The target is the ribonuclease P protein component from Candidatus Hydrogenedentes.

Target sequence: MTETLRRAVPSPLGFPRSARITRPSDFKRVFEQGRKTVGGNFICYAARGEEGEGSRLGFAVSRKTGNAVARNRTKRRLREYFRLHRAQFLPDTLVVVVARPGCSALSAAECAQELESLFRRGGLLRG

Starting binder, a nanobody numbered sequentially along its chain: QVQLVETGGGLVQAGGSLRLSCATSGFTFKNYGMGWYRQAPGKERELVASINIFGDTKYADSVKGRFTISRDNAKNTISLEMNSLKPDDTAVYYCNILGKDPKSPANWGQGTQVTVSS

The two are predicted to dock like this:
Amino acid sequence: MTETLRRAVPSPLGFPRSARITRPSDFKRVFEQGRKTVGGNFICYAARGEEGEGSRLGFAVSRKTGNAVARNRTKRRLREYFRLHRAQFLPDTLVVVVARPGCSALSAAECAQELESLFRRGGLLRG
Amino acid sequence: QVQLVETGGGLVQAGGSLRLSCATSGFTFKNYGMGWYRQAPGKERELVASINIFGDTKYADSVKGRFTISRDNAKNTISLEMNSLKPDDTAVYYCNILGKDPKSPANWGQGTQVTVSS
């Protein structure tokens, strides 16, 4: 388990559509031009976004990570992580998390811990 | 195998300047944030300056305005320019990737000693 004093950061809109990467061109830019940080069960691609747009977050969960039920659970865990933590990301940053095979074996707490470690190694989080 | 080699420390008078350098190898440098940490006698290692994968910098309050971190992705190095040095800056200085547990004993270089006399 990670920190005992993890602070829930208020996000009045949770994880709105404006905070998501949805356009194929944005995914393409992040995958082609972004920096890649590899973790045990996730890969982070990050690129600088347009000034003033705020942080935008997306994910890719392929069939390699499990059946449809497992993939949907992984997607829900990633959305929940982003909902709780998106205010902690540096502004104007595009982040795409790619799930690796084996990620469905993680507990929710282990998933959150691996994601936080991955983002800190890129210096993508405030404080 | 990750290697981190810190150089540039020394003895300086208060108000003086030093420039530290960190040579790295064994990982894809441009894809990681980097930081300078320091450990004074009897204290825990602390992050004092960081530079992320985009070049954005952050500083501990105790060094803001006096220290400048920079990175050279072509040479796989980071640097720390330290100005207006104070005796409280006396410490062994280390570089490492961001997100490293400062209390972990593994995967640190030897560090470089900075001693600031009054």

All complexes described here are computed models, and the binding outcomes drawn from them are predictions rather than measurements.

The first design puts N31Q into CDR1 of the starting binder, which serves as the initial reference; the predicted verdict is detrimental. Binder N31 lies against target R35 and K36 and hydrogen-bonds to the K36 backbone. The longer glutamine keeps the K36 packing and a main-chain bond to target T37, but loses the R35 contact and the bond to K36. Binder K30, Y32 and I97 also lose contacts, suggesting that the extra length unsettles the surrounding fit in this setting. The mutation is dropped.

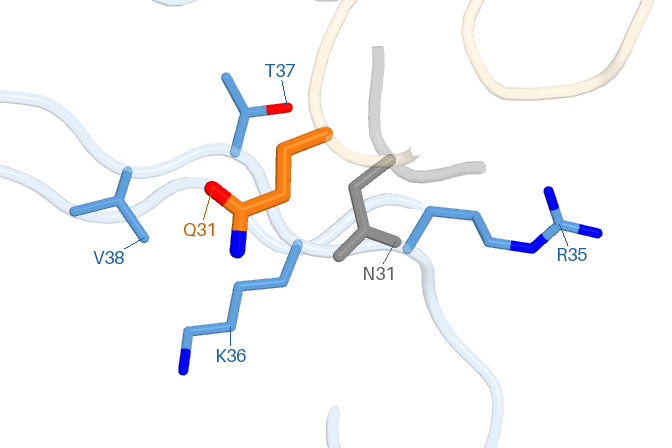
N31Q beside target R35, K36, T37 and V38, with the old side chain in gray, the new one in orange and target residues in blue. Each close-up shows one of several predicted models, with close polar atoms joined by dashes; the description keeps to bonds found in a majority of the models.

The binder with L98Y, in CDR3, is predicted to be a far weaker hit than the reference. Binder L98 rests against target R121, whereas the tyrosine design cannot be placed reliably on the target. A rigid aromatic ring may not fit where leucine does, though there are no dependable new contacts to confirm this. L98 stays.

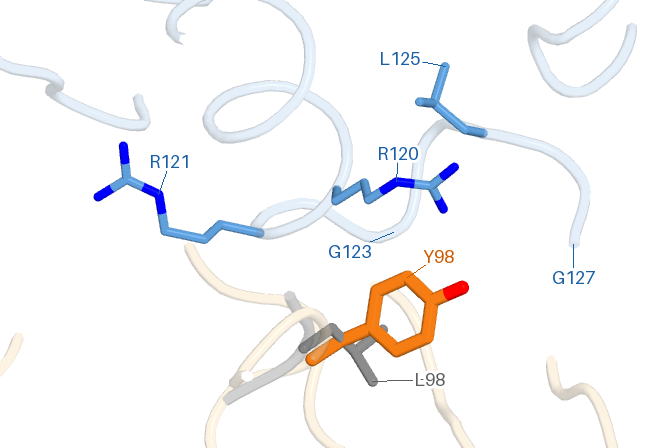
L98Y laid onto the reference pose, near target R120, R121, G123, L125 and G127.

Following F54L, in CDR2, the target is expected to be bound better than by the reference. Binder F54 spreads over target A46, A47, R48, T93 and L124. Leucine covers a smaller patch made of target R35, A46 and A47, and keeps the main-chain hydrogen bond to R48. The gain comes even though binder K30 and N31 lose hydrogen bonds and L98 eases away from target R121. A compact aliphatic group may simply suit this strand surface better than a ring. F54L is carried forward as the new reference.

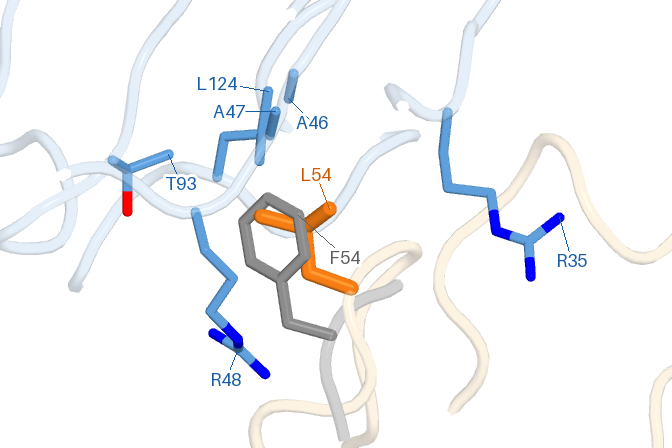
F54L with target R35, A46, A47, R48, T93 and L124.

With G99I, in CDR3, the binder is expected to bind much less tightly. Glycine and isoleucine both only graze target R120. Elsewhere, binder K100 gains a salt bridge to target E116, while binder Y32 loses its contact with target T37. These shifts do not explain so large a drop; the loop may need the backbone freedom of glycine. The reference keeps G99.

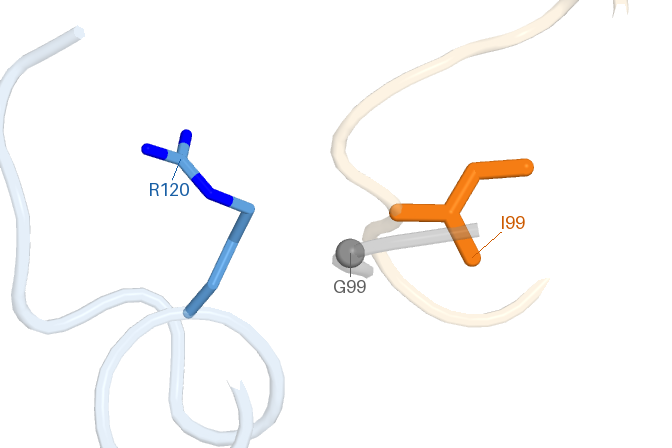
G99I next to target R120.

N52S, in CDR2, is likely to be strongly detrimental to binding relative to the reference. Binder N52 sits against target G123 and hydrogen-bonds to its backbone. Serine still touches G123, but the bond is gone, probably because its shorter side chain cannot reach as the amide does. N52 is retained.

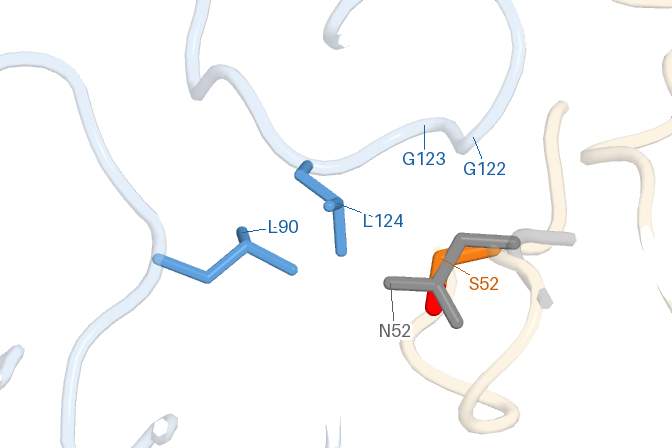
N52S with target L90, G122, G123 and L124.

N31Q is assessed again, now on the F54L background; the predicted verdict is beneficial. Asparagine and glutamine here make the same contacts, lying against target K36 and bonding through the main chain to target T37, while binder Y32 loses its T37 packing. In this reference N31 already lacks the R35 contact and the K36 hydrogen bond, so replacing it plausibly costs less than it does in the starting binder. The contacts do not explain the gain itself, but the reversal shows that a mutation's effect can depend on its background. The reference becomes N31Q/F54L.

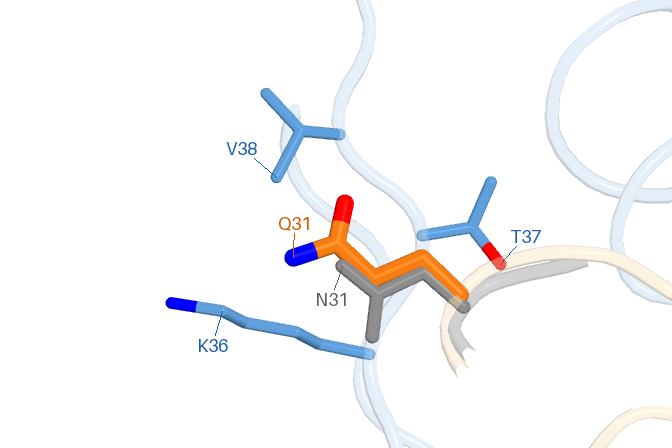
N31Q on the F54L background, beside target K36, T37 and V38.

The binder with Y32A, in CDR1, is modelled as a stronger hit than the reference. The binder's tyrosine leans on target R121, which alanine hardly reaches, and no new contact appears. One reading is that the ring contributes little and that a small residue lets the neighbouring binder G33 settle more easily against R121. The reference is now N31Q/Y32A/F54L.

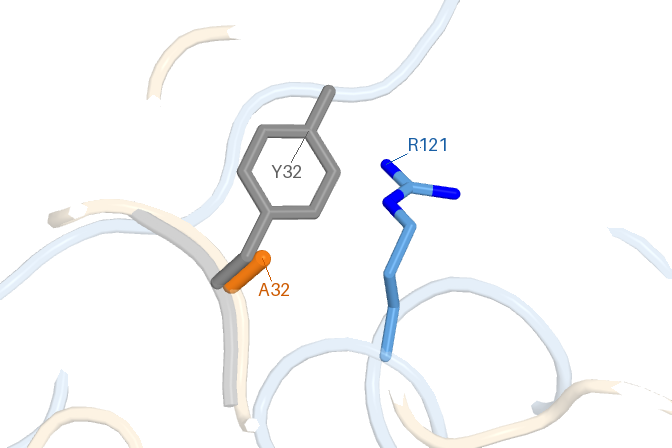
Y32A next to target R121.

Following L98R, the target is predicted to be bound far worse than by the reference. Binder L98 now only brushes target R120, R121 and G123. Arginine reaches the backbone of target G127 with a hydrogen bond, and binder Q31 gains contacts with target T37 and V38, but binder K58 loses its bond to the target L125 backbone. The new contacts apparently cannot make up for leucine's fit, and a positive charge near target R120 and R121 may add to the cost. The mutation is discarded.

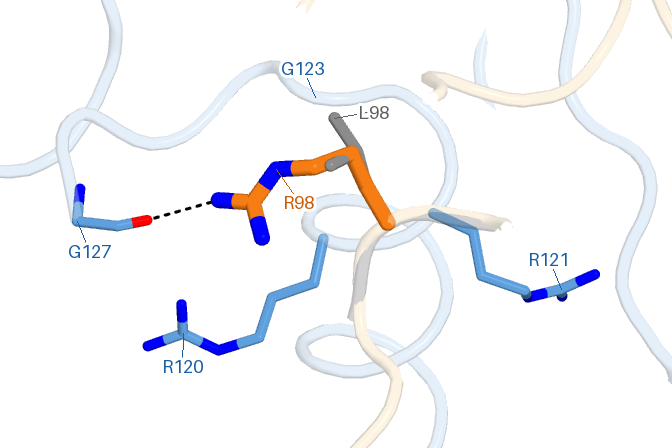
L98R with target R120, R121, G123 and G127.

With L54F, which restores the starting residue, the binder is expected to bind much less tightly. The ring keeps leucine's contacts with target R35, A46 and A47 and extends to R48, T93 and L124, and binder I53 also gains contacts. However, the main-chain hydrogen bond from position 54 to target R48 disappears. The larger ring may hold CDR2 in a less favorable position despite covering more surface. L54 remains in the reference.

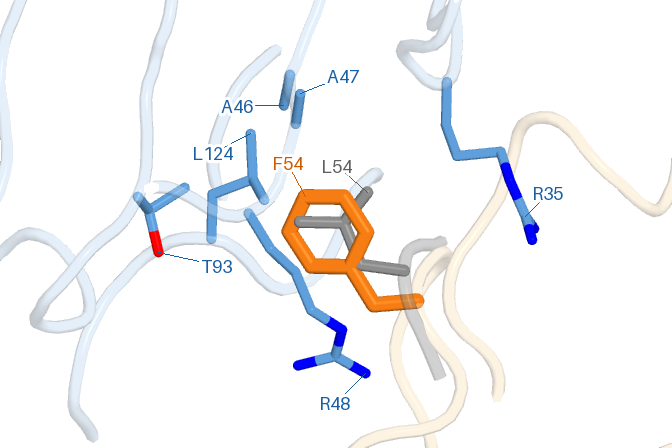
L54F with target R35, A46, A47, R48, T93 and L124.

Q31Y is likely, relative to the reference, to be highly detrimental to binding. Tyrosine preserves the binder's packing against target K36 and its main-chain bond to target T37, and additionally touches target V38. Nothing in these contacts accounts for the loss, although a bulky ring may be awkward alongside this strand. Q31 is kept.

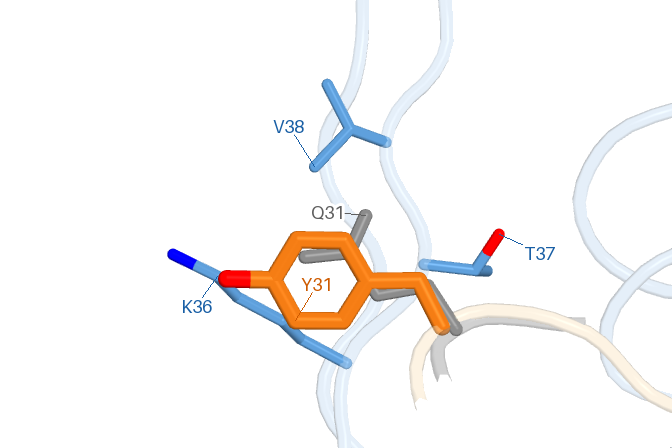
Q31Y beside target K36, T37 and V38.

For the N52G design, the computed verdict is strongly detrimental. Removing the binder's side chain removes its hydrogen bond to the target G123 backbone and leaves only glancing contact with target G122 and G123. Binder D56 picks up a contact with target L90, which does not compensate. As with serine, the missing amide is the likely cause, and the reference is unchanged.

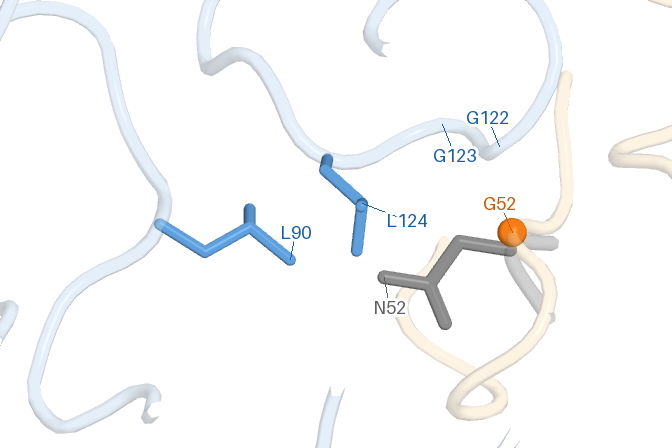
N52G with target L90, G122, G123 and L124.

The binder with N52L comes out as a far weaker predicted hit than the reference, and its model settles on no trustworthy arrangement with the target. Leucine is close to asparagine in size, but its side chain cannot hydrogen-bond to target G123. Taken with serine and glycine, this suggests that binder position 52 needs both the reach and the polarity of asparagine. N52 stays.

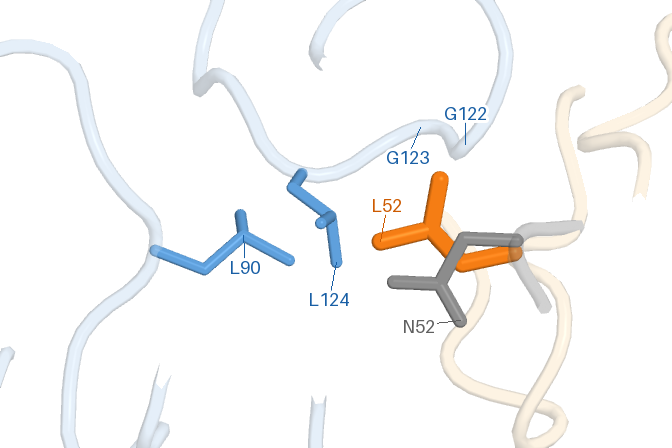
N52L laid onto the reference pose, near target L90, G122, G123 and L124.

Following G33R, in CDR1, the target is expected to be bound far worse than by the reference. Binder G33 forms a backbone-to-backbone hydrogen bond with target R121, while the arginine design has no well-defined placement. Such a close approach probably leaves little room for a long side chain, especially a positive one near target R120 and R121. G33 is retained.

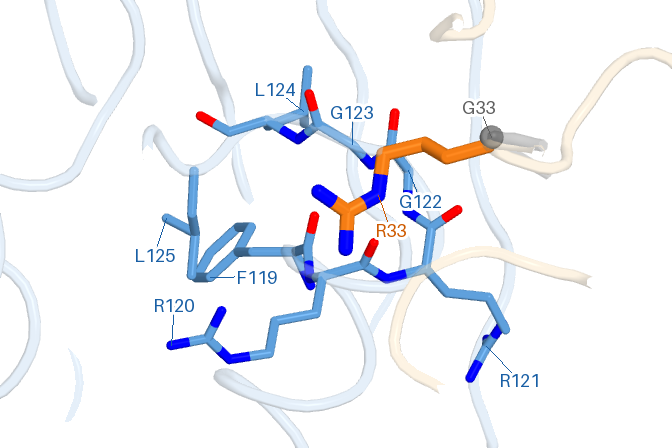
G33R laid onto the reference pose, with target residues F119 through L125.

With L98V, the binder is expected to bind much less tightly. Valine skims target R120, R121 and G123 just as leucine does. Binder Q31 gains contacts with target T37 and V38, but binder I97 comes off target R121. Since tyrosine, arginine and valine all fare poorly, leucine's particular shape may help position CDR3 even though it touches the target so lightly. The reference keeps L98.

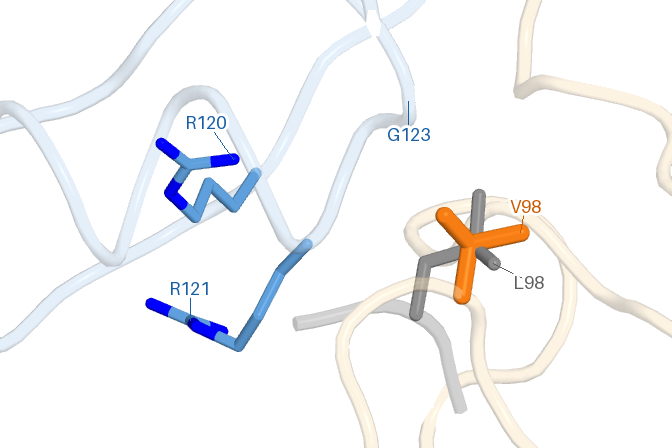
L98V with target R120, R121 and G123.

I53F, in CDR2, is likely to be very detrimental to binding compared with the reference. Binder I53 nestles against target R35 and G122, and its backbone hydrogen-bonds to that of G122. With phenylalanine, the binder's position on the target becomes uncertain. The ring may be too large to let the backbones meet, and the mutation is not kept.

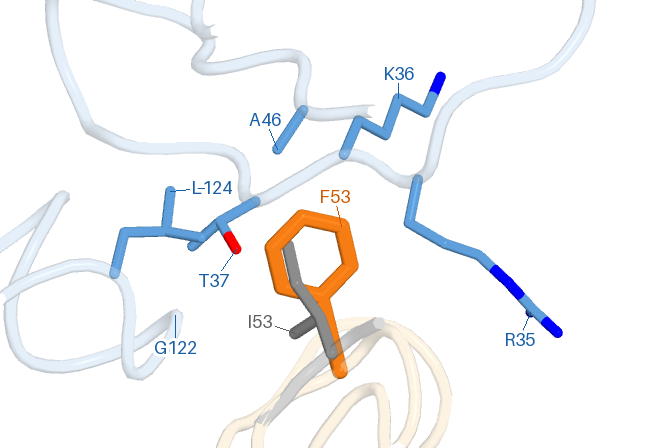
I53F laid onto the reference pose, near target R35, K36, T37, A46, G122 and L124.

For the K30E design, in CDR1, the predicted verdict is beneficial. Both lysine and glutamate make only marginal contact with target K36, and no salt bridge appears, so direct contacts do not explain the gain. Longer-range electrostatics may: binder K30 lies close to the like-charged target R35 in the starting complex, and glutamate would turn repulsion from the R35 and K36 patch into attraction. The reference becomes K30E/N31Q/Y32A/F54L.

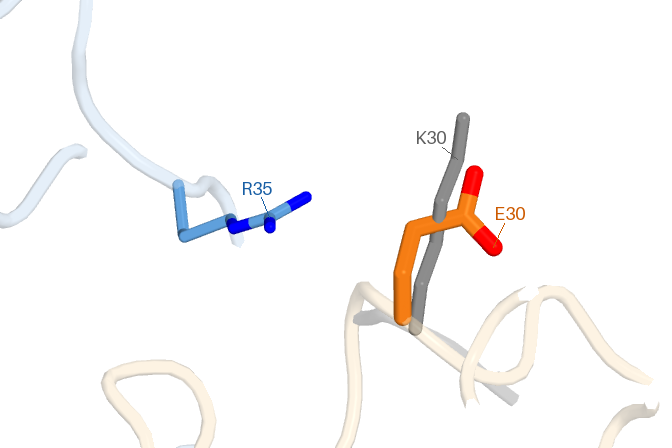
K30E near target R35.

The binder with A32S is predicted to be a hit comparable to the reference. Serine, like alanine, scarcely reaches target R121. Binder Q31 gains a hydrogen bond to the target V38 backbone, without a clear benefit. This fits the idea that small size matters more than polarity at binder position 32. The reference keeps A32.

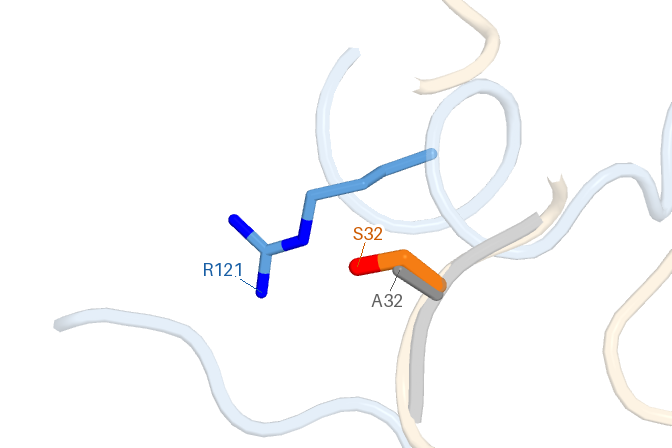
A32S next to target R121.

Following L54Q, the target is predicted to be bound far worse than by the reference. Binder L54 lies against target R35, A46 and A47, but the glutamine design yields no reliable complex to compare. A polar amide is probably a poor substitute for leucine's hydrocarbon surface on this alanine patch. L54 stays.

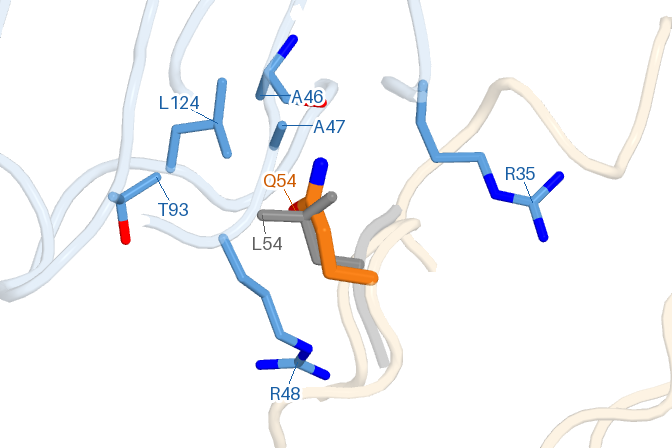
L54Q laid onto the reference pose, near target R35, A46, A47, R48, T93 and L124.

The best design overall is K30E/N31Q/Y32A/F54L. It is predicted to bind far better than the starting nanobody, and its interface is modelled with confidence.

Final sequence: QVQLVETGGGLVQAGGSLRLSCATSGFTFEQAGMGWYRQAPGKERELVASINILGDTKYADSVKGRFTISRDNAKNTISLEMNSLKPDDTAVYYCNILGKDPKSPANWGQGTQVTVSS

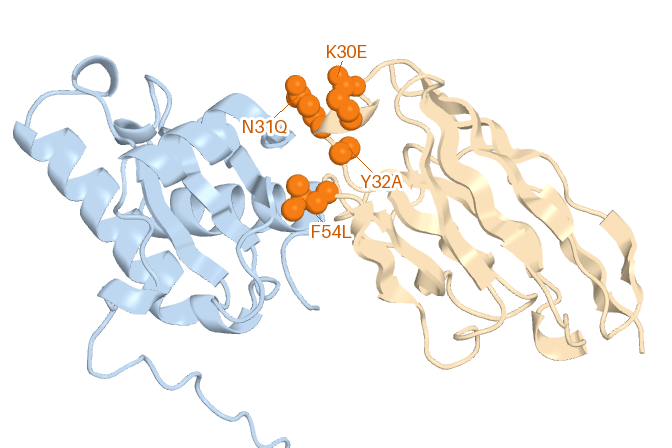
The whole final complex, with the target in pale blue, the binder in pale orange and the side chains of K30E/N31Q/Y32A/F54L as orange spheres.

The predictions favor a binder whose CDR1 and CDR2 fit closely against the target's backbone from R121 to G123, where a helix gives way to a loop. Binder G33 and I53 bond backbone to backbone with target R121 and G122, and binder N52 bonds to the backbone of G123. Among the residues tried, this calls for glycine at 33, the asparagine amide at 52 and aliphatic isoleucine at 53. On the target's strands, binder L54 supplies a medium-sized nonpolar side chain for R35, A46 and A47, binder D56 offers a negative charge to R48, and binder Q31 lies along K36 and T37. Glutamine is preferred at 31 only once L54 is present.

Around this core, the models favor an acidic residue at binder position 30 and a small one, alanine or serine, at 32. In CDR3, binder I97 rests on target R121, and L98 and G99 are best left alone despite their slight contact. The predictions argue against aromatic rings at binder positions 31, 32, 53, 54 and 98, arginine at 33 or 98, and a polar amide at 54. They also caution against adding contacts for their own sake, since several designs that touch more of this target are expected to bind it less well.